Interviewer: The target is BgtE-5929 from Blumeria: MRLLRLASIIALHGHLVTVSSYNYYRCLSGVRFPKAKIHLLGTQIRNKADGHRIKYIDIEDGMPIYEFDTQVINNVRHLYLIKANLATEALWVMEEINEVRKYCNPT

The starting binder is this nanobody, numbered sequentially along its chain: QVQLQESGGGLVQTGGSLRLSCKASGRTSGLVAMAWSRQAPGKQREFVASINWDNGRTYYSGSVKGRFTVSRDNAKETVYLQMNDLKPEDSAVYYCAAFVVRTRGDNNWLDVYWGRGTQVTVSS

Here is the predicted structure of the unmutated complex.
Amino acid sequence: MRLLRLASIIALHGHLVTVSSYNYYRCLSGVRFPKAKIHLLGTQIRNKADGHRIKYIDIEDGMPIYEFDTQVINNVRHLYLIKANLATEALWVMEEINEVRKYCNPT
Amino acid sequence: QVQLQESGGGLVQTGGSLRLSCKASGRTSGLVAMAWSRQAPGKQREFVASINWDNGRTYYSGSVKGRFTVSRDNAKETVYLQMNDLKPEDSAVYYCAAFVVRTRGDNNWLDVYWGRGTQVTVSS
């Protein structure tokens, strides 16, 4: 692929990527979730509404944890979790691999 | 559908101890955890400690770890908070919470019930 064509695609998609590149949660594995999707899941949780399939799995620090996605990468199960503060609208996104939970960072 | 009754609050001197209790009653089927939170004047309510009902796993905020112990009596449906080495910054209304899982549609949701709270005041 030629550099000029990549530059044009990157420049157009780079404008779109730059606009949206600060709108993700990025997990340590490199998996990303749009903040808009996480926000919608948070609204679903707060309203206890039908929509995306989510599953209560645990509670930590008085905050419930819901599984919203599962991926299998190289025969290793990755769980994707939302931890919700019941007193506010605050949410945290986590990646669980081999029973170890790590936060995903908003970009 | 779940009622929570806190007890054991009061006035205590710095370095002292108190033991809070909270009894859950009513429709407690689906109970998965009980917790303690607190709210001091002018501050947001903050998590203190919790205990998972089935496996007994405990969680503590950093500010109370090593000084407070949460425990349960499953037969009495009661959670306790043993508060040792109390400090003036521990003064707050302490609230009990019960966490109950309900199935609604295709999802399991966590419902939370709160008690009315009990005042803890630690004097210098």
């Amino acid at each position: 692929m030629r550099l000029l064509r990549l530059a044009s695609i990157i420049a157009l998609h780079g404008h779109l990527v730059t606009v949206s590149s600060y709108n993700y949660y990025r997990c340590l594995s490199g998996v990303r979730f749009p903040k808009a999707k996480i926000h919608l899941l948070g609204t679903q949780i707060r309203n206890k509404a039908d929509g995306h399939r989510i599953k209560y799995i645990d509670i930590e620090d008085g905050m419930p944890i819901y599984e919203f996605d599962t991926q299998v990468i190289n025969n290793v199960r990755h769980l994707y979790l939302i931890k919700a503060n019941l007193a506010t609208e605050a949410l945290w996104v986590m990646e669980e691999i081999n029973e170890v939970r790590k936060y995903c960072n908003p970009t | 559908q779940v009622q929570l009754q806190e007890s054991g609050g009061g006035l205590v001197q710095t370095g002292g101890s108190l033991r809070l209790s909270c009894k859950a009653s009513g429709r407690t089927s689906g109970l998965v955890a009980m917790a303690w939170s607190r709210q001091a004047p002018g501050k947001q309510r903050e998590f203190v400690a919790s205990i998972n009902w089935d496996n007994g796993r405990t969680y503590y905020s950093g500010s109370v770890k090593g000084r407070f112990t949460v425990s349960r009596d499953n037969a009495k449906e009661t959670v306790y908070l043993q508060m040792n080495d109390l400090k003036p910054e521990d003064s707050a209304v302490y609230y009990c919470a019960a966490f109950v899982v309900r199935t609604r549609g295709d999802n399991n949701w966590l419902d939370v019930y709160w008690g009315r709270g009990t005042q803890v005041t630690v004097s210098s």

All structures and binding outcomes here are computed predictions, not measurements.

Does the first mutant, p.Tyr59Asn/p.Asn108Arg/p.Leu110Val, make the binder–target association less stable?

Designer: No, predicted association becomes more stable, and this becomes the running best. In CDR3, Asn108 only grazes target Tyr56 and Tyr66, whereas Arg108 lies against target Lys55 and Tyr56 and forms backbone-to-backbone hydrogen bonds with Ile54 and Tyr56. Val110 keeps leucine's contacts with target Tyr56 and Pro64 but loses a backbone hydrogen bond to Tyr66. In CDR2, Asn59 keeps target Glu60 and lets go of Asp61, while binder Asn52 and Arg57 gain a hydrogen bond and a salt bridge, respectively, to target Asp58. The backbone pairing may help, but no single substitution can take the credit.

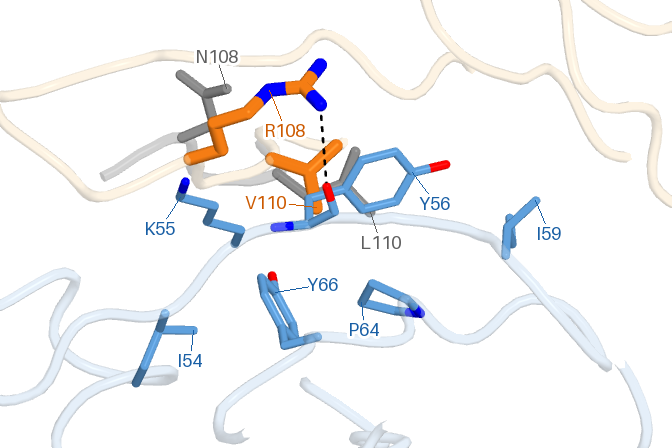
Substitutions p.Asn108Arg/p.Leu110Val near target Ile54, Lys55, Tyr56 and Pro64, with old side chains gray, new ones orange and target residues blue. Throughout, dashed lines are the polar contacts of just the one model drawn; the description keeps to bonds found in a majority of the models.

Interviewer: Does p.Val32Arg, in CDR1, reduce binding to the target?

Designer: No, predicted binding holds, and the running best is unchanged. Arginine rests against target Tyr56 as valine does, and its charge finds no partner.

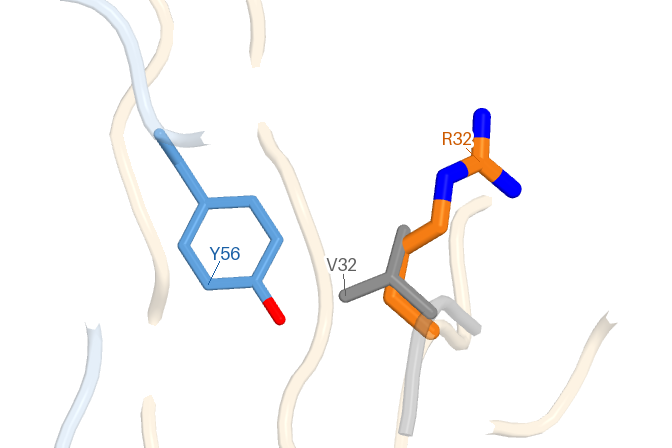
Substitution p.Val32Arg beside target Tyr56.

Interviewer: What's the likely effect of p.Ala33Leu/p.Asn107His/p.Asp111Asn?

Designer: A large predicted loss in binding. In the running best, Ala33 touches target Ile59, Asn107 hydrogen-bonds to the backbone of target Ile54, and Asp111 forms a salt bridge with target Lys48. The mutant cannot be placed reliably, so crowding by the larger side chains and loss of the charge pair are only possible causes.

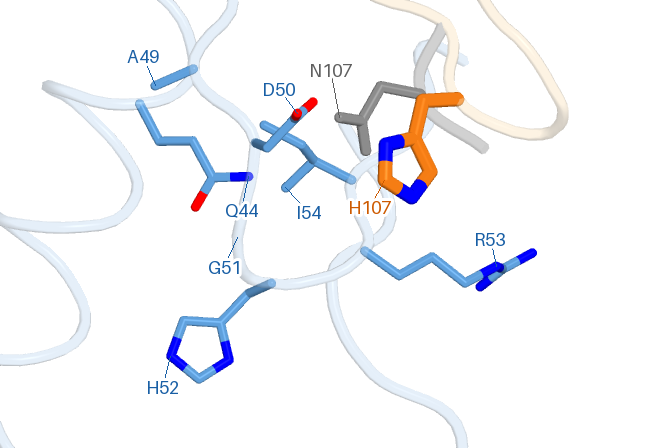
Substitution p.Asn107His near target Asp50, His52, Arg53 and Ile54.

Interviewer: Does p.Val110Phe make the association less stable?

Designer: Yes, far less stable in the prediction, with no dependable bound arrangement. Binder Val110 fits against target Tyr56 and Pro64, and a rigid aromatic ring may be too bulky for that space.

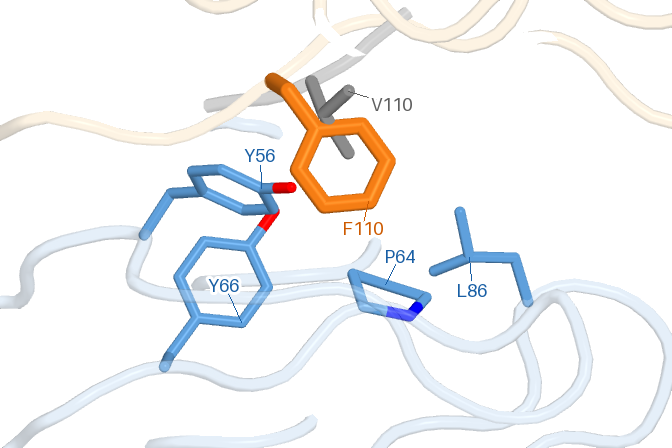
Substitution p.Val110Phe among target Tyr56, Pro64, Tyr66 and Leu86.

Interviewer: Does p.Phe99Tyr, in CDR3, reduce binding?

Designer: No, it increases predicted binding, and Tyr99 joins the running best. The ring stays on target Ile59, and the residue now also touches Gly62 and hydrogen-bonds to its backbone. The added hydroxyl plausibly supplies a polar anchor at no cost to the ring's hydrophobic contact. The gain comes even though binder Asn59 loses touch with target Glu60.

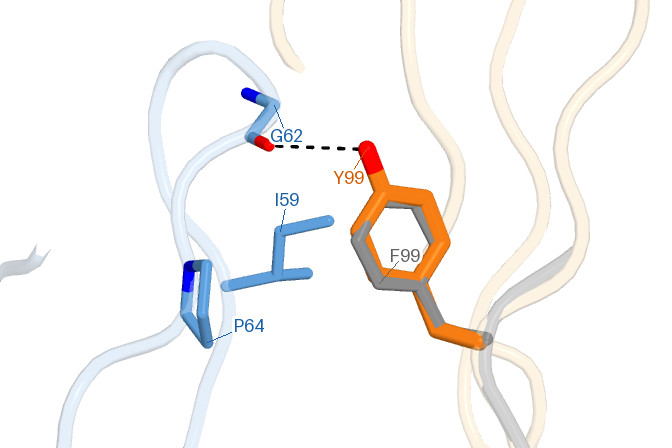
Substitution p.Phe99Tyr with target Ile59, Gly62 and Pro64.

Interviewer: What is likely to follow from p.Arg57Leu/p.Val101Leu/p.Asp111Gly?

Designer: A steep drop in modelled binding, and no trustworthy placement. The mutant removes the charges that pair binder Arg57 with target Asp58 and binder Asp111 with target Lys48. It also enlarges binder Val101, which sits on target Tyr56. The missing salt bridges are reasonable suspects, though the effects cannot be separated.

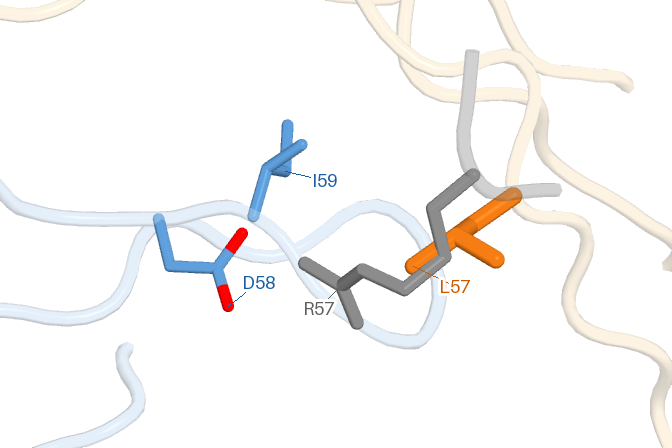
Substitution p.Arg57Leu beside target Asp58 and Ile59.

Interviewer: Does p.Val32Ile/p.Arg57Phe/p.Tyr99Trp destabilize the association?

Designer: Yes, the computed association is much less stable, and its geometry is uncertain. Phenylalanine cannot replace arginine's salt bridge to target Asp58, and tryptophan lacks the hydroxyl that presumably bonds to target Gly62. Isoleucine adds bulk where valine meets target Tyr56. Any of these could contribute.

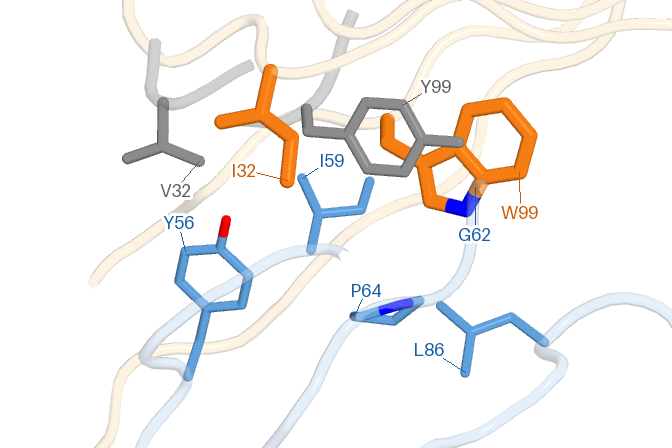
Substitutions p.Val32Ile/p.Tyr99Trp with target Tyr56, Ile59 and Gly62.

Interviewer: Does p.Arg108Phe weaken binding?

Designer: Yes, predicted binding falls, so Arg108 stays. Phenylalanine still leans on target Lys55 but loses the packing against Tyr56 and the hydrogen bonds to the Ile54 and Tyr56 backbone. Binder Val110 gains a backbone hydrogen bond to target Tyr66, apparently too little compensation. This suggests that a side chain can influence whether its own backbone lines up with the target.

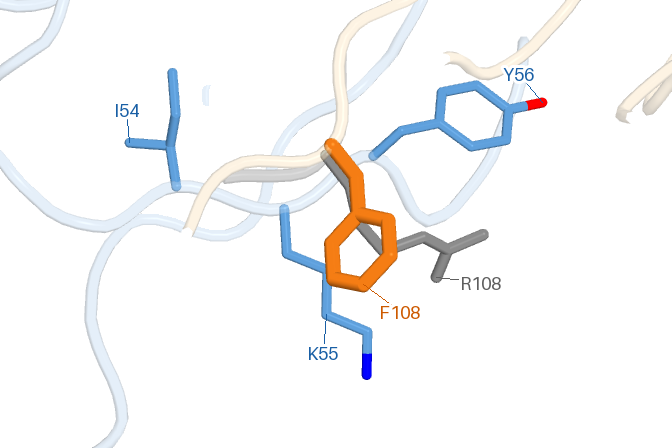
Substitution p.Arg108Phe alongside target Ile54, Lys55 and Tyr56.

Interviewer: What's the likely effect of p.Arg57Thr/p.Arg108Val/p.Val110Glu?

Designer: A large loss in binding is expected, and no convincing complex emerges. The mutant gives up the salt bridge to target Asp58 and replaces the arginine lying along target Ile54 to Tyr56. It also puts a charge where valine meets target Tyr56 and Pro64, and burying a carboxylate there could be costly.

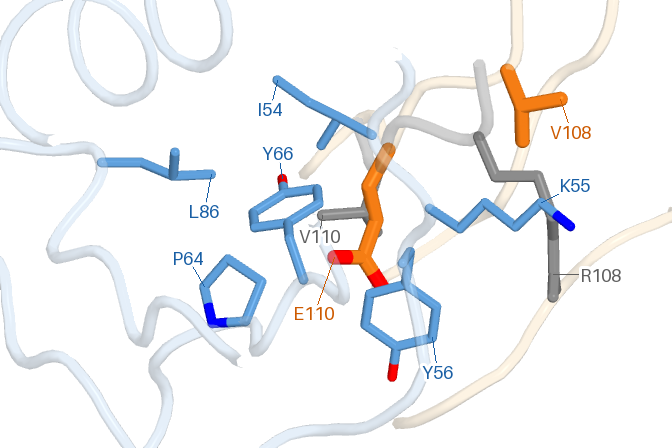
Substitutions p.Arg108Val/p.Val110Glu laid onto the earlier design's pose, near target Ile54, Tyr56 and Pro64.

Interviewer: Does p.Asp106Ser/p.Asn107Tyr/p.Asp111Gln make the association less stable?

Designer: Yes, predicted stability falls sharply, leaving the new contacts unknown. In the running best, Asp106 lies against target Arg53, Asn107 bonds to the backbone of target Ile54, and Asp111 pairs with target Lys48. Removing acids that face basic residues probably hurts, and tyrosine may not fit in asparagine's place.

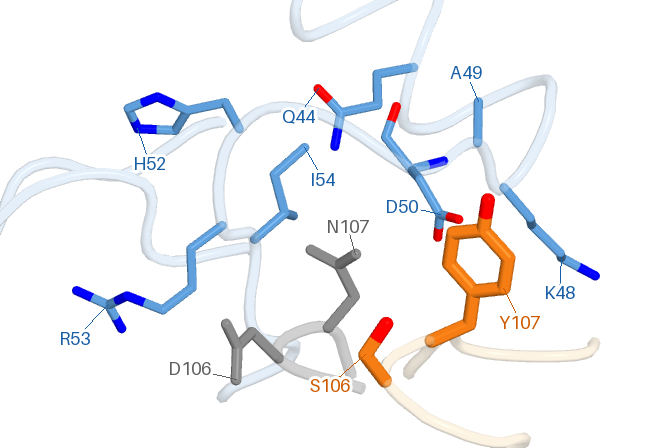
Substitutions p.Asp106Ser/p.Asn107Tyr overlaid on the earlier design's pose, near target Lys48, Arg53 and Ile54.

Interviewer: Does p.Tyr99Val reduce binding?

Designer: Yes, it greatly reduces predicted binding, and the binder has no clear position on the target. Valine is probably too short to span target Ile59 and Gly62 as tyrosine does, and its side chain cannot form a hydrogen bond.

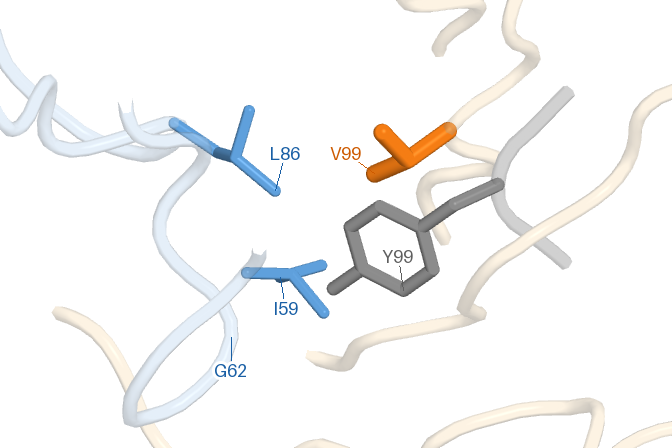
Substitution p.Tyr99Val with target Ile59, Gly62 and Leu86.

Interviewer: What is p.Val110Phe likely to do now that the binder carries Tyr99?

Designer: It again brings a large predicted loss, without a reliable complex. The same result in both backgrounds supports the idea that the space by target Tyr56 and Pro64 takes valine or leucine more readily than a ring.

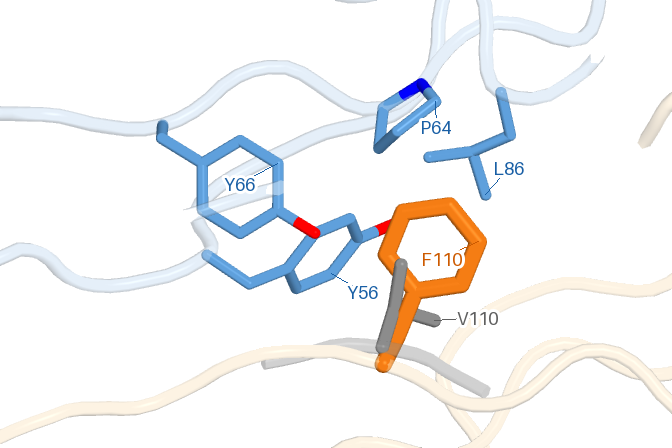
Substitution p.Val110Phe near target Tyr56, Pro64, Tyr66 and Leu86.

Interviewer: Is the association less stable with p.Arg57Lys/p.Tyr99Arg/p.Val101Ile?

Designer: Yes, far less stable as modelled, with no settled arrangement. Lysine keeps the positive charge that faces target Asp58, and isoleucine keeps the hydrophobic character that suits target Tyr56. Trading the ring on target Ile59 for a flexible, charged arginine is the most drastic change, but this mutant does not isolate it.

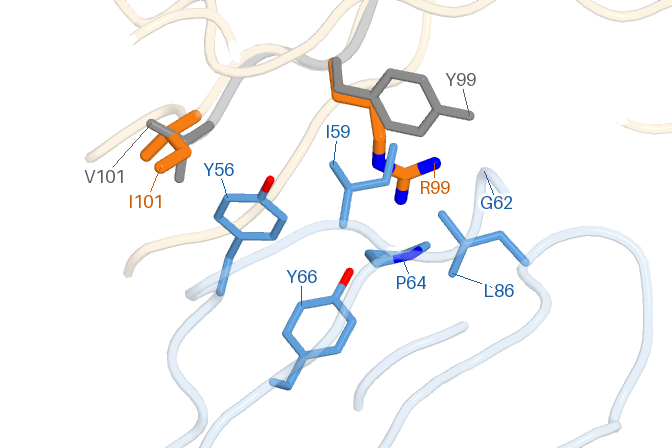
Substitutions p.Tyr99Arg/p.Val101Ile laid onto the earlier design's pose, with target Tyr56, Ile59 and Gly62.

Interviewer: Does p.Val32Met reduce binding?

Designer: Yes, predicted binding drops steeply. Methionine touches target Tyr56 as valine does, but binder Arg108 loses a hydrogen bond to that tyrosine's backbone. The substitution may disturb CDR3 nearby. Length alone is an unlikely explanation, since arginine is tolerated at binder position 32.

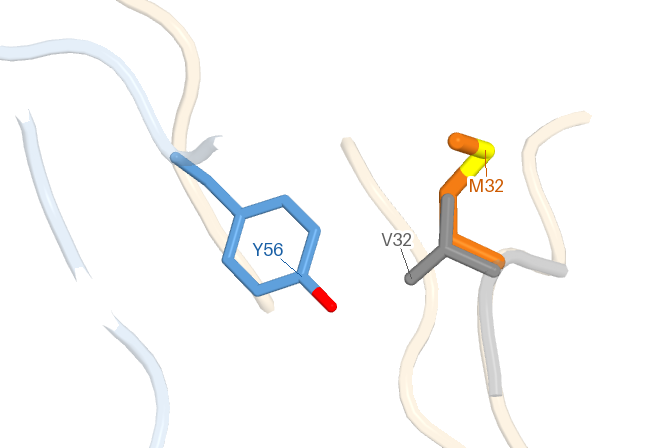
Substitution p.Val32Met beside target Tyr56.

Interviewer: What's the likely effect of p.Arg104Val, in CDR3?

Designer: A large predicted gain in binding, and Val104 enters the running best. Neither residue makes a lasting contact with the target, so direct contacts do not explain it. Nearby, binder Trp109 gains target Tyr66 and leaves Ala49, which hints that the loop settles differently. Relief of charge repulsion is also possible, since Arg104 lies near target Lys48 in the starting design.

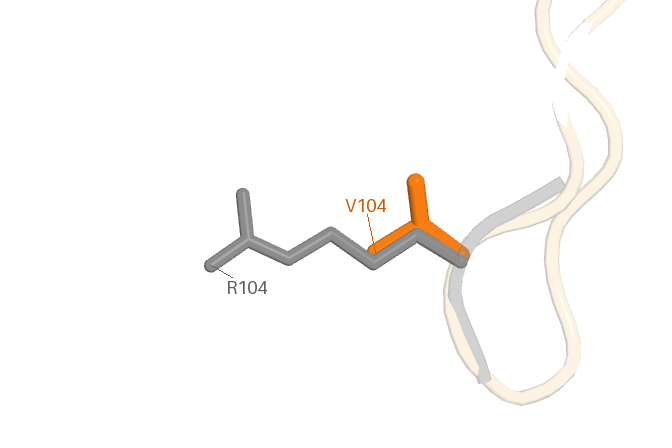
Substitution p.Arg104Val, with no target residue close enough to be drawn.

Interviewer: Does p.Asn107Ser make the association less stable?

Designer: Yes, it is predicted to be much less stable. Both residues hydrogen-bond to the backbone of target Ile54, so the contacts leave the loss unexplained. Asparagine's amide may fit this target loop in a way that serine's shorter side chain cannot.

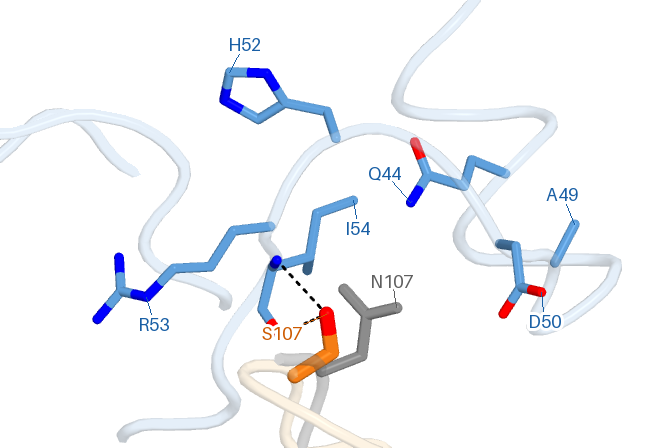
Substitution p.Asn107Ser near target Asp50, His52, Arg53 and Ile54.

Interviewer: Does p.Asn59Tyr/p.Asn107Asp/p.Arg108Asn reduce binding?

Designer: Yes, computed binding is far weaker. Binder Tyr59 trades a hydrogen bond to the backbone of target Asp61 for packing against Glu60 and Asp61. Binder Asp107 keeps the bond to target Ile54 and adds others to the Gly51 and Arg53 backbone, but brings its negative charge near target Asp50. Binder Asn108 pairs with target Ile54 and touches Lys55 and Tyr56, yet loses the hydrogen bonds to Tyr56. Elsewhere, binder Asn52 and Val110 gain hydrogen bonds, and Trp109 shifts from target Tyr66 back to Ala49. Repulsion and reduced backbone pairing may outweigh the new bonds.

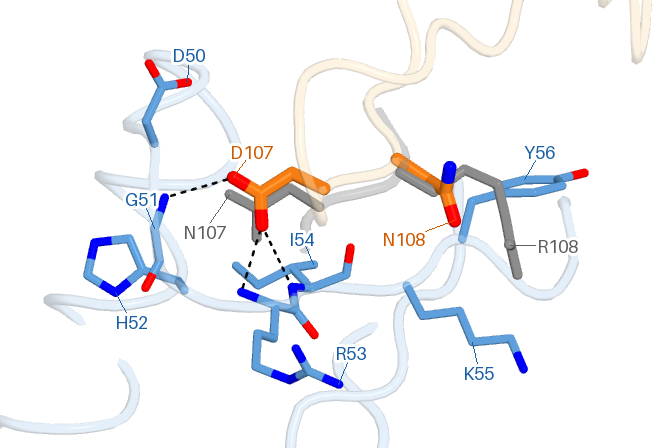
Substitutions p.Asn107Asp/p.Arg108Asn along target Asp50 through Tyr56.

Interviewer: What is p.Val32Thr likely to do?

Designer: No real change in binding is predicted, and the running best keeps Val32. Threonine has nearly valine's shape and preserves the contact with target Tyr56. Binder Asn52 loses its hydrogen bond to target Asp58, seemingly at little cost.

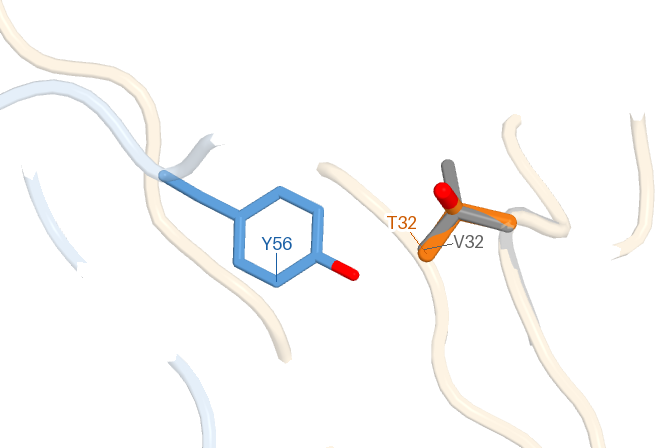
Substitution p.Val32Thr beside target Tyr56.

Interviewer: Does p.Tyr99Ile make the association less stable?

Designer: Yes, predicted stability is far lower, and the mutant cannot be positioned with confidence. In the running best, Tyr99 touches target Ile59, Gly62 and Leu86 and bonds to the Gly62 backbone. Isoleucine, like valine, has neither ring nor hydroxyl, so hydrophobicity alone appears insufficient.

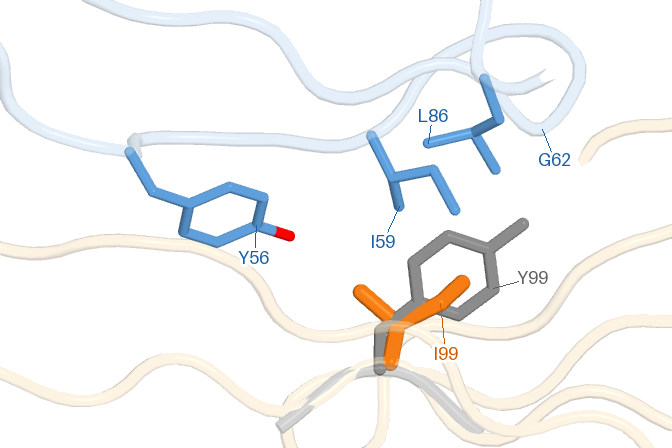
Substitution p.Tyr99Ile overlaid on the earlier design's pose, with target Ile59, Gly62 and Leu86.

Interviewer: Which design is best overall?

Designer: The one carrying p.Tyr59Asn/p.Phe99Tyr/p.Arg104Val/p.Asn108Arg/p.Leu110Val, which has a confidently modelled interface and far better predicted binding than the start: QVQLQESGGGLVQTGGSLRLSCKASGRTSGLVAMAWSRQAPGKQREFVASINWDNGRTNYSGSVKGRFTVSRDNAKETVYLQMNDLKPEDSAVYYCAAYVVRTVGDNRWVDVYWGRGTQVTVSS

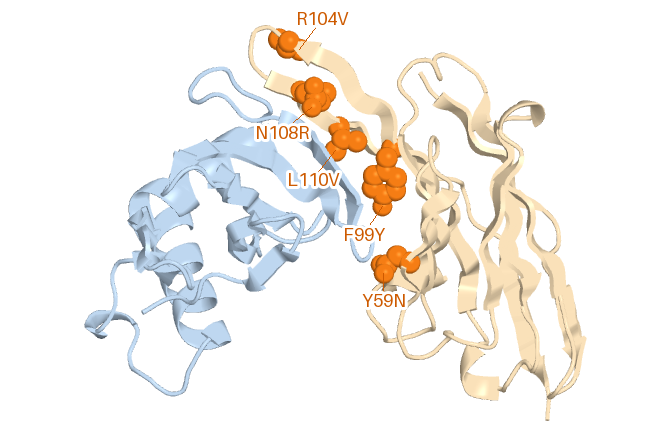
The whole final complex, with the target pale blue, the binder pale orange and side chains that differ from the start as orange spheres.

Interviewer: What does this target want from a binder?

Designer: The predictions favor a CDR3 that pairs its backbone with target Ile54 and Tyr56, with arginine at binder position 108 and asparagine at 107. Next to them, binder Trp109 covers target Gln44, Ile45, Lys48, Ile54 and Tyr66, though no mutant tests it, and a compact aliphatic residue at binder 110 meets target Tyr56 and Pro64. They favor tyrosine at binder 99, combining packing on target Ile59 with a hydrogen bond to Gly62, and valine over arginine at binder 104, even without direct contact.

The favored design also keeps salt bridges from binder Arg57 to target Asp58 and from binder Asp111 to target Lys48, although those binder residues only ever change alongside others. Binder position 32 accepts valine, threonine or arginine against target Tyr56.

On the binder, the predictions argue against methionine at 32, valine or isoleucine at 99, serine at 107, and phenylalanine at 108 or 110. Less certainly, they discourage a negative charge near target Asp50 or against target Tyr56 and Pro64.